# Side-chain replacements in a nanobody designed against an SMI1/KNR4 family protein

Target sequence, an SMI1/KNR4 family protein from Hymenobacteraceae (possibly a single domain of it): MEILERLKNLSQPVPNPPPLPTAMDVKNAEEKLVVKFPPSYVKYQLDYSNLFFGTFEPYQLFEDGSYADLINSVKEARESGLPNHLLPFLEDNGDYFCFDLTSTPPEYEIKFWSHNGTSNEKWVNFLEWVEKCWIDEHV

Starting nanobody sequence: QVQLQESGGGLVQAGGSLRLSCAASGNTIFIKNTGWYRQAPGKEREFVAGIGHRSTNYADSVKGRFTISRDNAKNTVYLQMNSLKPEDTAVYYCAARLLGEADPYWGQGTQVTVSS

Backbone model:
Amino acid sequence: MEILERLKNLSQPVPNPPPLPTAMDVKNAEEKLVVKFPPSYVKYQLDYSNLFFGTFEPYQLFEDGSYADLINSVKEARESGLPNHLLPFLEDNGDYFCFDLTSTPPEYEIKFWSHNGTSNEKWVNFLEWVEKCWIDEHV
Amino acid sequence: QVQLQESGGGLVQAGGSLRLSCAASGNTIFIKNTGWYRQAPGKEREFVAGIGHRSTNYADSVKGRFTISRDNAKNTVYLQMNSLKPEDTAVYYCAARLLGEADPYWGQGTQVTVSS
Repeated sequence: MEILERLKNLSQPVPNPPPLPTAMDVKNAEEKLVVKFPPSYVKYQLDYSNLFFGTFEPYQLFEDGSYADLINSVKEARESGLPNHLLPFLEDNGDYFCFDLTSTPPEYEIKFWSHNGTSNEKWVNFLEWVEKCWIDEHV
Repeated sequence: QVQLQESGGGLVQAGGSLRLSCAASGNTIFIKNTGWYRQAPGKEREFVAGIGHRSTNYADSVKGRFTISRDNAKNTVYLQMNSLKPEDTAVYYCAARLLGEADPYWGQGTQVTVSS
């Protein structure tokens, strides 16, 4: 039923998993980035963001030197040429998976941005991306 | 906690080709990306090419001549180097970054020498 529960059931143990963020951590990140996160992404962050599966490691909400955090990672992505309308939540080897902030809120479409140019790939929302890109491509 | 072993280096004439291999062992399921770097004498180590889940990335100096690829069944990443130039002469290192770790793991390196 729940795609995020499926992700949890597939997850891999790691030696030092990050803690889960709080609702205040979500609110603080939204204020700093001047954005309202998709509800499905908020659920992922609050309940599932300490899971590791496959080769993807989405950004953490904490500003912790031990893990790539969303706030600093967005800043670095902009310096590398990522357009302002794309909010990255994951880096894959110098390319980014992003919420497209020009698409329909509250869930936004997902885009893959390559430093060699944008692709035509998109996903309807974060949960579709989790199922089709994160889970299905790694099983 | 992975070990990386490069192979495939050697001496080749300008315009020739070599294929480097980076075989990984240990906790390989945690590898999120693998890259090739090179270091010529007296110079800093520089990025050459990288491969992630769906992404490949190349330094401008090698675009169109080098191709990175992966064989997941063998836990091996390859660098196909075509149209080699004397300026490509260096020790080539592979590096792997693991989930939850900031610093990459490095191989011992393999020498590539391109003669004019």

All structures and binding effects described here are computed, and none is an experimental finding. Residues are numbered sequentially along each chain, not by an antibody numbering scheme.

## The site

One side of the target site combines the acidic residues D92, D95, E121 and E137 with the nonpolar F97, F112, W123 and C133, all in strands or helices. The rest consists mostly of loops, which present Q12, V14, the stretch from F52 to E57, G65 to A68, and N93.

In the starting model, the binder's CDR2 addresses the acidic side. Binder H53, R54 and S55 make backbone hydrogen bonds to target D92, and R54 forms salt bridges with target E121 and E137. In CDR1, F30 rests against target Q12 and V14, while K32 pairs with target E57. In CDR3, L99 lies against target F52 and E57.

Each candidate is built on the working design, meaning the best design up to that point, and is compared with it.

## G52H

G52H seems to diminish the predicted affinity. Binder G52, in CDR2, only grazes target D92 and N93, and with histidine there the complex cannot be placed reliably. Glycine has no side chain, so a likely explanation is that an imidazole ring does not fit where the neighboring binder backbone approaches target D92. The starting design is retained.

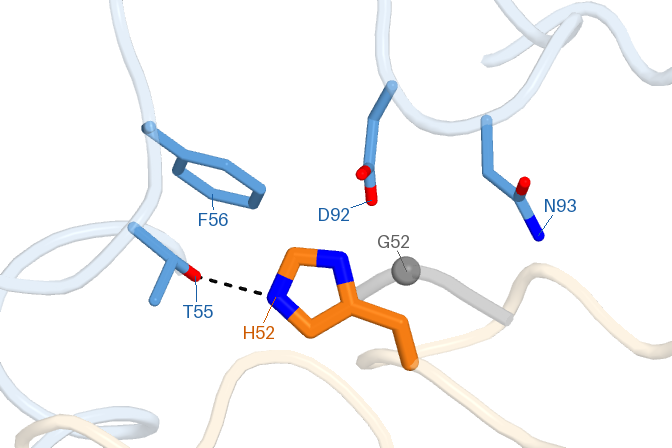
G52H is shown with target T55, F56, D92 and N93, with the old side chain in gray, the new one in orange and target residues in blue. In every panel, a dashed line is a polar contact in that particular model; the text goes by what most predictions agree on, which may be fewer bonds.

## T28V

Against the target, the T28V variant is predicted to perform better than the working design. The replacement exchanges a hydroxyl for a methyl group in CDR1 and preserves the branched shape of the side chain. Neither residue makes a persistent contact with the target, so the contacts do not explain the gain. T28V is carried forward.

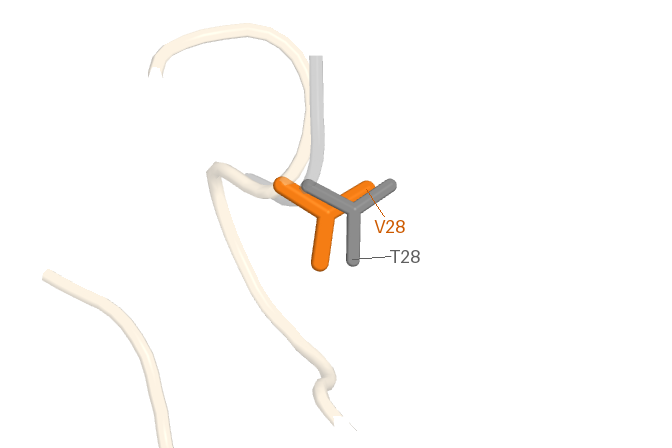
T28V is shown alone, with no target residue near enough to be drawn.

## N33Q + L99S

N33Q + L99S is computed to destabilize binding. Beforehand, binder N33 has no lasting target contact, while L99 in CDR3 lies against target F52, T55 and E57. The candidate has no dependable binding geometry from which to read new contacts. A small, polar serine plausibly gives up the nonpolar surface that leucine supplies, but the longer side chain at position 33 may also contribute. Neither replacement is kept.

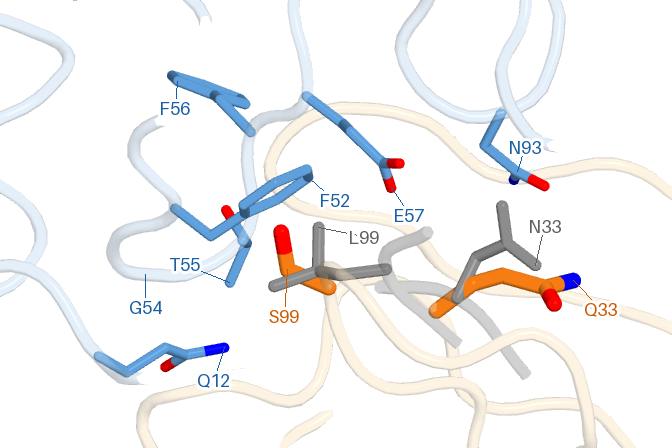
L99S and N33Q are shown with nearby target residues, including F52, T55, E57 and N93.

## S55M

With S55M, the modelled binder holds the target more loosely. Binder S55, in CDR2, hydrogen bonds through its backbone to target D92 and N93, and also bonds to target D95. The position of the methionine variant on the target is uncertain. Methionine is longer and lacks a hydroxyl, so it probably suits this close polar network poorly. Serine stays.

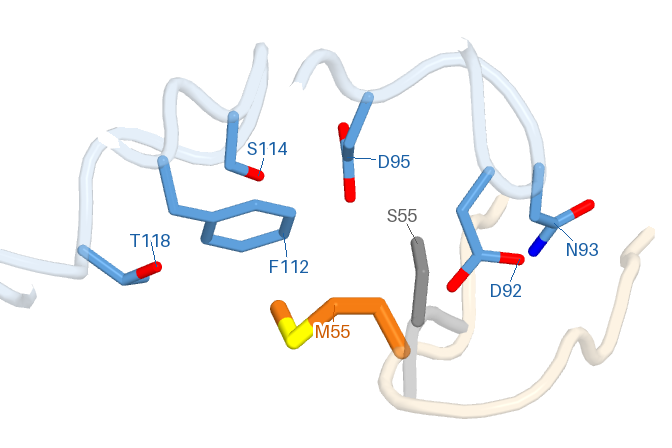
S55M is shown with target D92, N93, D95, F112, S114 and T118.

## H53R

When H53R is applied, the predicted interaction with the target weakens. Binder H53 sits against target F56, E137 and H138 and hydrogen bonds to the latter two. The arginine variant yields no reliable arrangement of the complex. Although a positive charge might appear well suited to target E137, the result suggests that the compact ring, which can both stack and hydrogen bond, matters more. Histidine is retained.

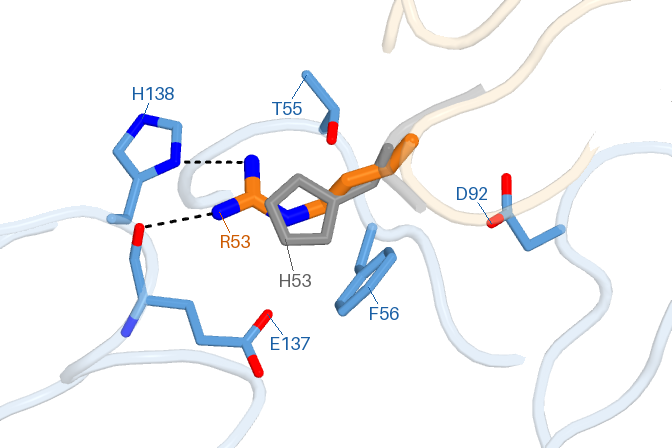
H53R is shown with target T55, F56, D92, E137 and H138.

## L99W

With L99W in place, the binder is predicted to outbind the working design. Tryptophan keeps leucine's contacts with target F52 and E57, gives up target T55, and extends to target V14 and P18. Its broad indole ring probably covers this largely nonpolar loop surface more fully.

Other contacts shift as well. Binder F30 leaves target Q12 and meets target F52, binder N33 meets target N93, and binder N57 trades target H115 for a hydrogen bond to the backbone of target N93. L99W joins the working design.

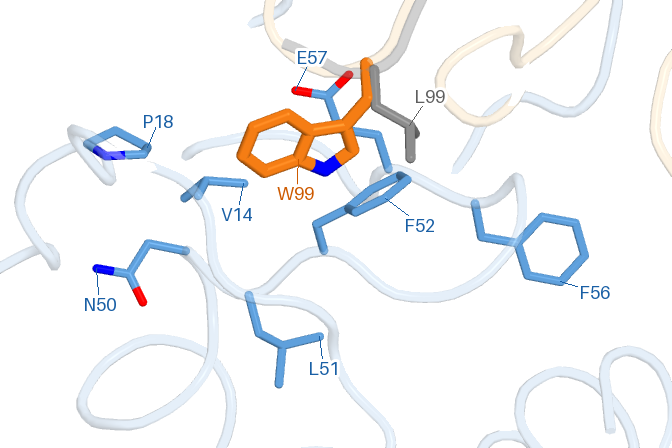
L99W is shown with nearby target residues, including V14, P18, F52 and E57.

## G52H with V28 and W99 present

On this background, G52H seems to diminish the predicted affinity sharply. Binder G52 again lies at the edge of contact with target D92 and N93, and histidine again leaves the complex without a dependable geometry. The recurrence supports the inference that there is little room at this position. Glycine stays.

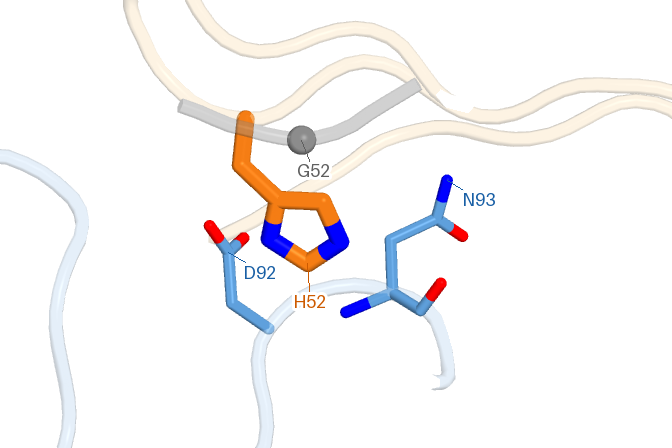
G52H is shown with target D92 and N93.

## R54K

The R54K variant performs better against the modelled target than the working design does. Lysine preserves arginine's backbone hydrogen bond to target D92, its contacts with target F97 and F112, and its salt bridges with target E121 and E137. It also lies closely against target E121, W123 and C133. Next door, binder S55 now bonds to target N93 through its side chain in place of its backbone.

The pocket offers nonpolar walls and acidic partners, and lysine's slim chain may fit it better than the broad guanidinium group. That inference is tentative, since arginine also reaches target W123 and C133 in the starting model. R54K is carried forward.

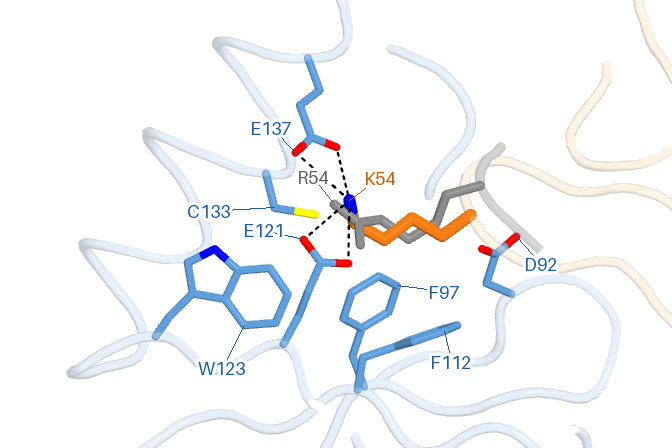
R54K is shown with target D92, F97, F112, E121, W123, C133 and E137.

## I51L + S55K

I51L + S55K is computed to be strongly destabilizing for binding. Binder I51 only brushes target N93, whereas S55 is hydrogen bonded to target D92, N93 and D95. The double variant cannot be positioned with confidence. The replacements are not separated, but the result agrees with S55M in suggesting that a long side chain fits poorly at position 55, even one whose charge complements the aspartates. Both are discarded.

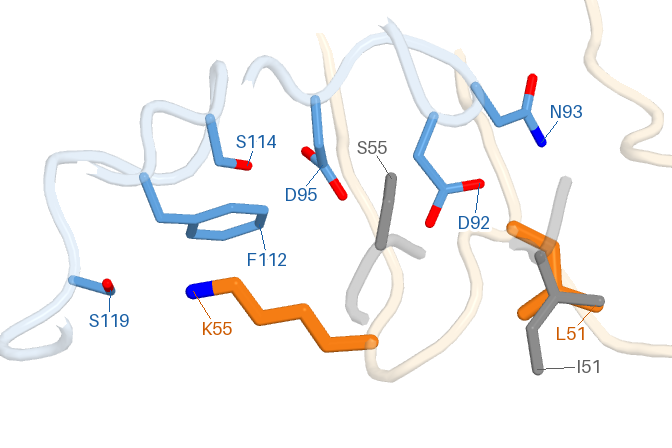
S55K and I51L are shown with nearby target residues, including D92, N93 and D95.

## F30S

Once F30S is introduced, the binder is expected to hold the target much more loosely. Binder F30 rests on target F52, and serine makes no steady contact in its place. Binder I29 also loses target F52, and binder G100 and E101 lose their backbone hydrogen bonds to target Y67. A new bond from binder N57 to target N116 evidently does not compensate. On this background, the phenyl ring may help seat both CDR1 and CDR3. The working design is unchanged.

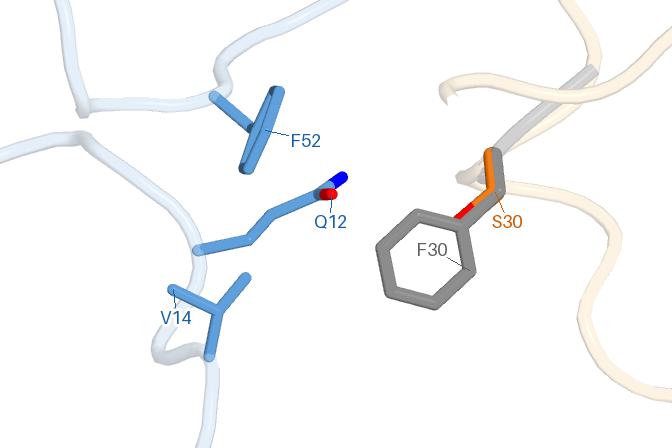
F30S is shown with target Q12, V14 and F52.

## I29Y

When I29Y is applied, binding should weaken according to the prediction. Tyrosine at this CDR1 position touches target Q12 and F52, just as isoleucine does, and binder N57 and K63 gain hydrogen bonds to target N116. These contacts do not account for the decline. Isoleucine is retained.

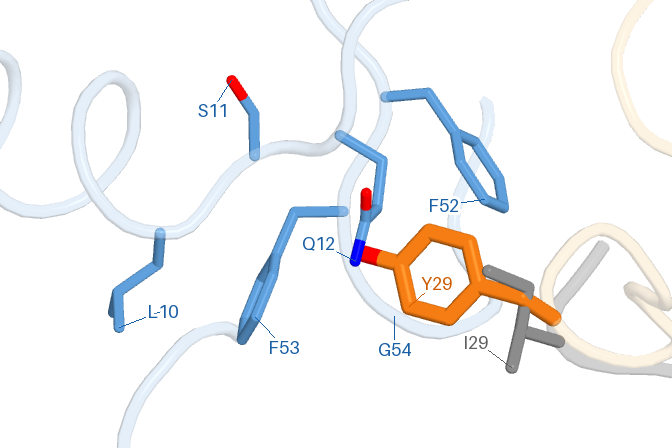
I29Y is shown with nearby target residues, including Q12, F52 and F53.

## K54V + A102W

With K54V + A102W in place, the binder is predicted to fall far short of the working design. Valine keeps the backbone bond to target D92 and the contacts with target F97 and F112. It no longer reaches target W123 or C133, and it cannot form the salt bridges with target E121 and E137. Binder H53 also loses its hydrogen bond to target E137.

In CDR3, W102 touches target Y67 as alanine does. The loss of length and charge at position 54 is the more evident explanation, although an effect of the tryptophan cannot be excluded. Neither replacement is kept.

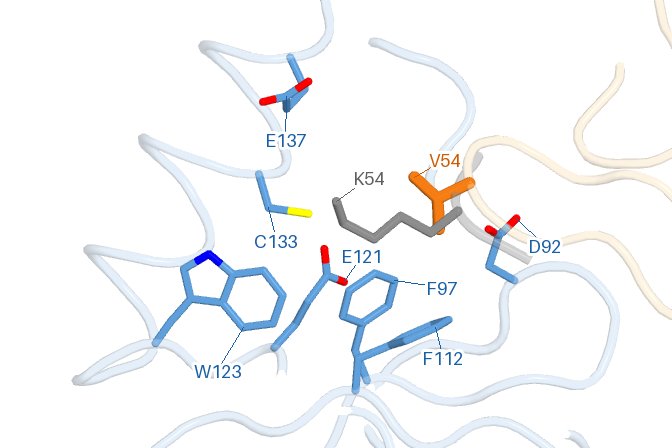
K54V is shown with target D92, F97, F112, E121, W123, C133 and E137.

## F30Y + I51Y

F30Y + I51Y seems to lower the predicted affinity greatly. Binder Y30 keeps the contact with target F52 and adds a hydrogen bond to the backbone of target P13. Binder Y51, like isoleucine, only skims target N93.

Elsewhere, binder W99 gains target P18, but S55 loses a hydrogen bond to target N93, and E101 and A102 lose their contacts with target Y67. The added bulk may shift the binder enough to disturb these interactions, although the cost cannot be assigned to either tyrosine. The candidate is set aside.

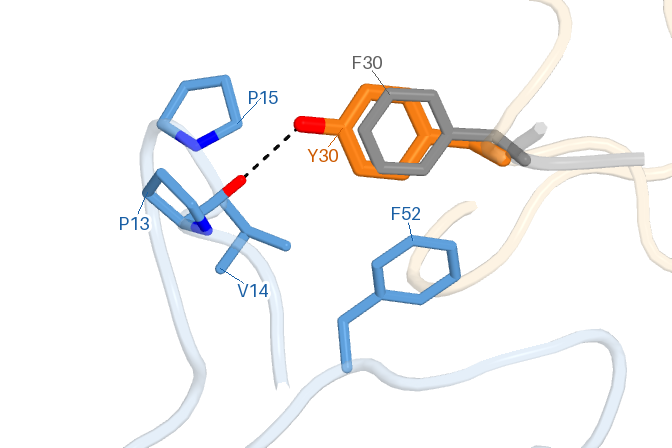
F30Y is shown with target P13, V14, P15 and F52.

## G100R

Against the target, the G100R variant is predicted to perform on par with the working design. Binder G100, in CDR3, makes backbone hydrogen bonds to target E57 and Y67. Arginine preserves these, lies against target P18 and E57, and hydrogen bonds to target Q60. The added contacts bring no net benefit, perhaps because ordering a long, flexible side chain has a cost of its own. Glycine remains.

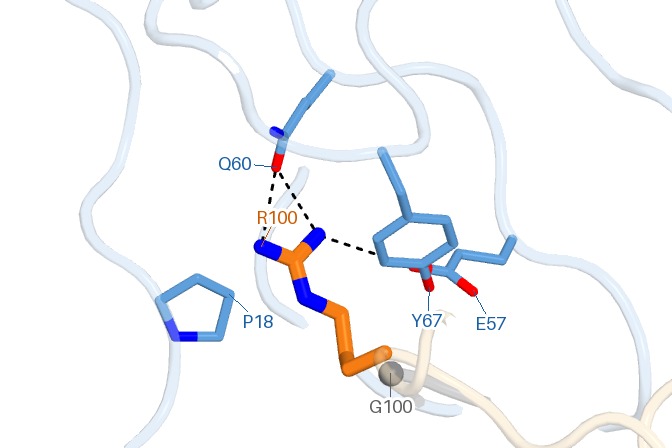
G100R is shown with target P18, E57, Q60 and Y67.

## F30S + E101N

F30S + E101N is computed to stabilize binding. Binder S30 again gives up target F52. At position 101, glutamate offers only a backbone hydrogen bond to target Y67. Asparagine bonds to the backbone of target G65 and Y67, pairs backbone to backbone with target S66, and nestles against S66 and Y67. Binder W99 leaves target E57 and gains target Q12 and F53, while I29 loses target F52 and G100 loses its bond to target Y67.

Because F30S alone is strongly unfavorable on the same background, the comparison points to E101N as the source of the gain. A short, neutral amide plausibly matches the exposed backbone of the target loop better than a carboxylate does. Whether S30 helps once N101 is present remains untested. Both replacements are carried forward.

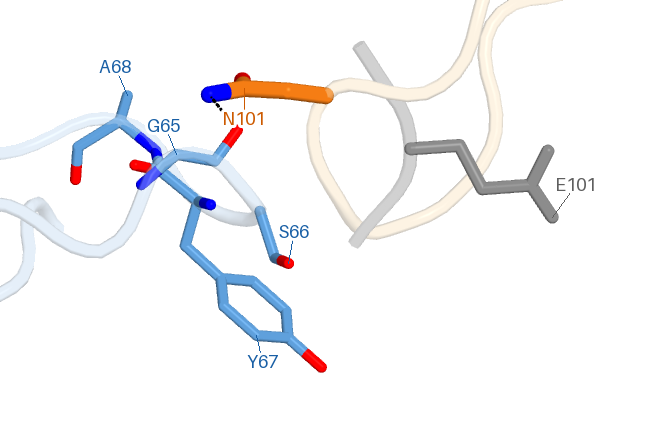
E101N is shown with target G65, S66, Y67 and A68.

## K54R + N101E

With K54R + N101E, the modelled binder holds the target far more loosely. Arginine retains the salt bridges with target E121 and E137 but loses close contact with target E121 and C133. Binder E101 makes no persistent contact, so the asparagine's network with target G65, S66 and Y67 disappears. That is the larger structural change, though both reversions may contribute. K54 and N101 stay.

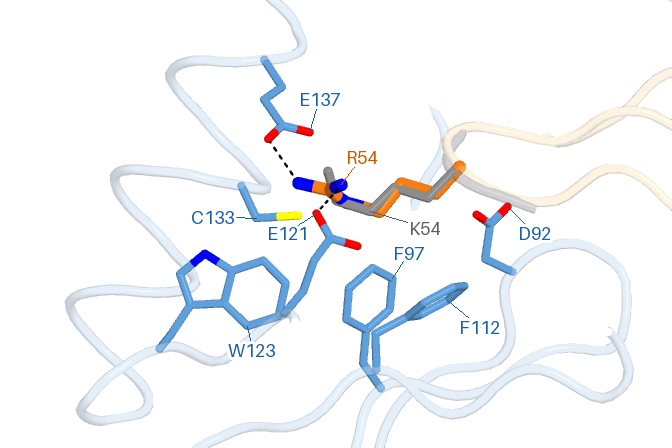
K54R is shown with target D92, F97, F112, E121, W123, C133 and E137.

## I31L

When I31L is applied, the computed interaction with the target weakens. Binder I31, in CDR1, makes only marginal contact with target T55, and leucine is similarly marginal at target G54 and T55. The contacts offer no clear explanation, although moving the side-chain branch could alter the shape of the loop. Isoleucine is retained.

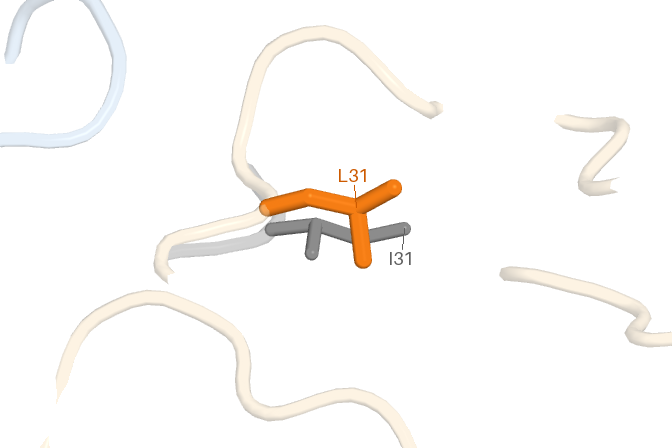
I31L is shown alone, as no target residue lies close enough to be drawn.

## G100N

With G100N in place, the binder is predicted to underperform the working design by a wide margin. Asparagine keeps the backbone hydrogen bond to target E57 and adds contact with target Y67, but neighboring binder N101 loses its bond to the backbone of Y67. Since arginine is tolerated here on an earlier background, the position does not simply exclude side chains. More plausibly, N100 interferes with the way N101 engages the target loop. Glycine stays.

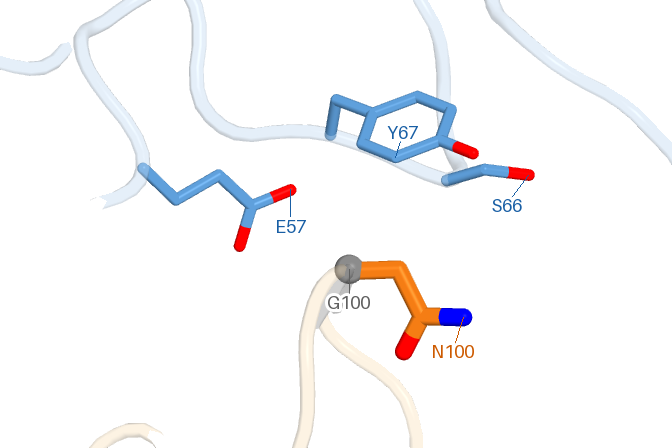
G100N is shown with target E57, S66 and Y67.

## The final design

The best design overall carries T28V + F30S + R54K + L99W + E101N. It is predicted to bind far better than the starting nanobody, and its interface is modelled with confidence.

Final nanobody sequence: QVQLQESGGGLVQAGGSLRLSCAASGNVISIKNTGWYRQAPGKEREFVAGIGHKSTNYADSVKGRFTISRDNAKNTVYLQMNSLKPEDTAVYYCAARLWGNADPYWGQGTQVTVSS

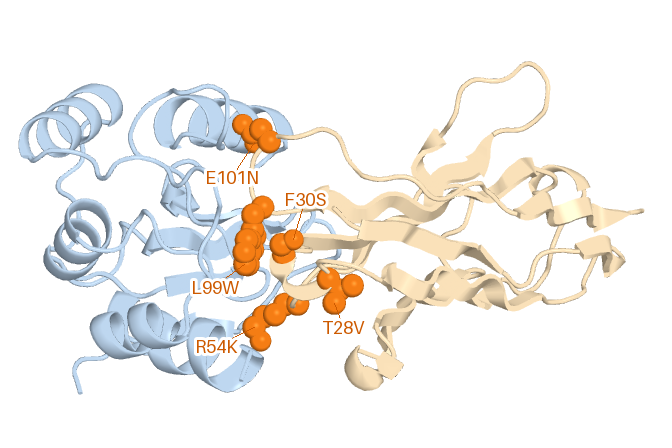
The whole final complex is shown with the target in pale blue, the binder in pale orange and the side chains that differ from the start as orange spheres.

## What the target wants from a binder

In CDR2, the predictions favor a close fit around target D92 and N93. This means glycine at binder position 52, histidine at 53 against target F56, E137 and H138, and a small hydroxyl side chain at 55 beside target D95. Position 54 appears to need a long, positively charged residue that passes target F97, F112 and W123 and pairs with E121 and E137, with lysine preferred to arginine.

In CDR3, the predictions favor a large aromatic at binder position 99, against target V14 and F52, and a short, neutral amide at 101 for the backbone of target G65 to Y67. Glycine between them suffices for the backbone bond to target E57, which also forms a salt bridge with binder K32. Elsewhere in CDR1, valine at 28 and isoleucine at 29 and 31 are preferred, for reasons the contacts leave open.

The predictions argue against added bulk at binder positions 52 and 55, arginine at 53 and asparagine at 100. They also disfavor removing the ring at position 30 unless N101 is present. Additional contacts are not sufficient in themselves, and the favored designs keep CDR2 and CDR3 engaged together.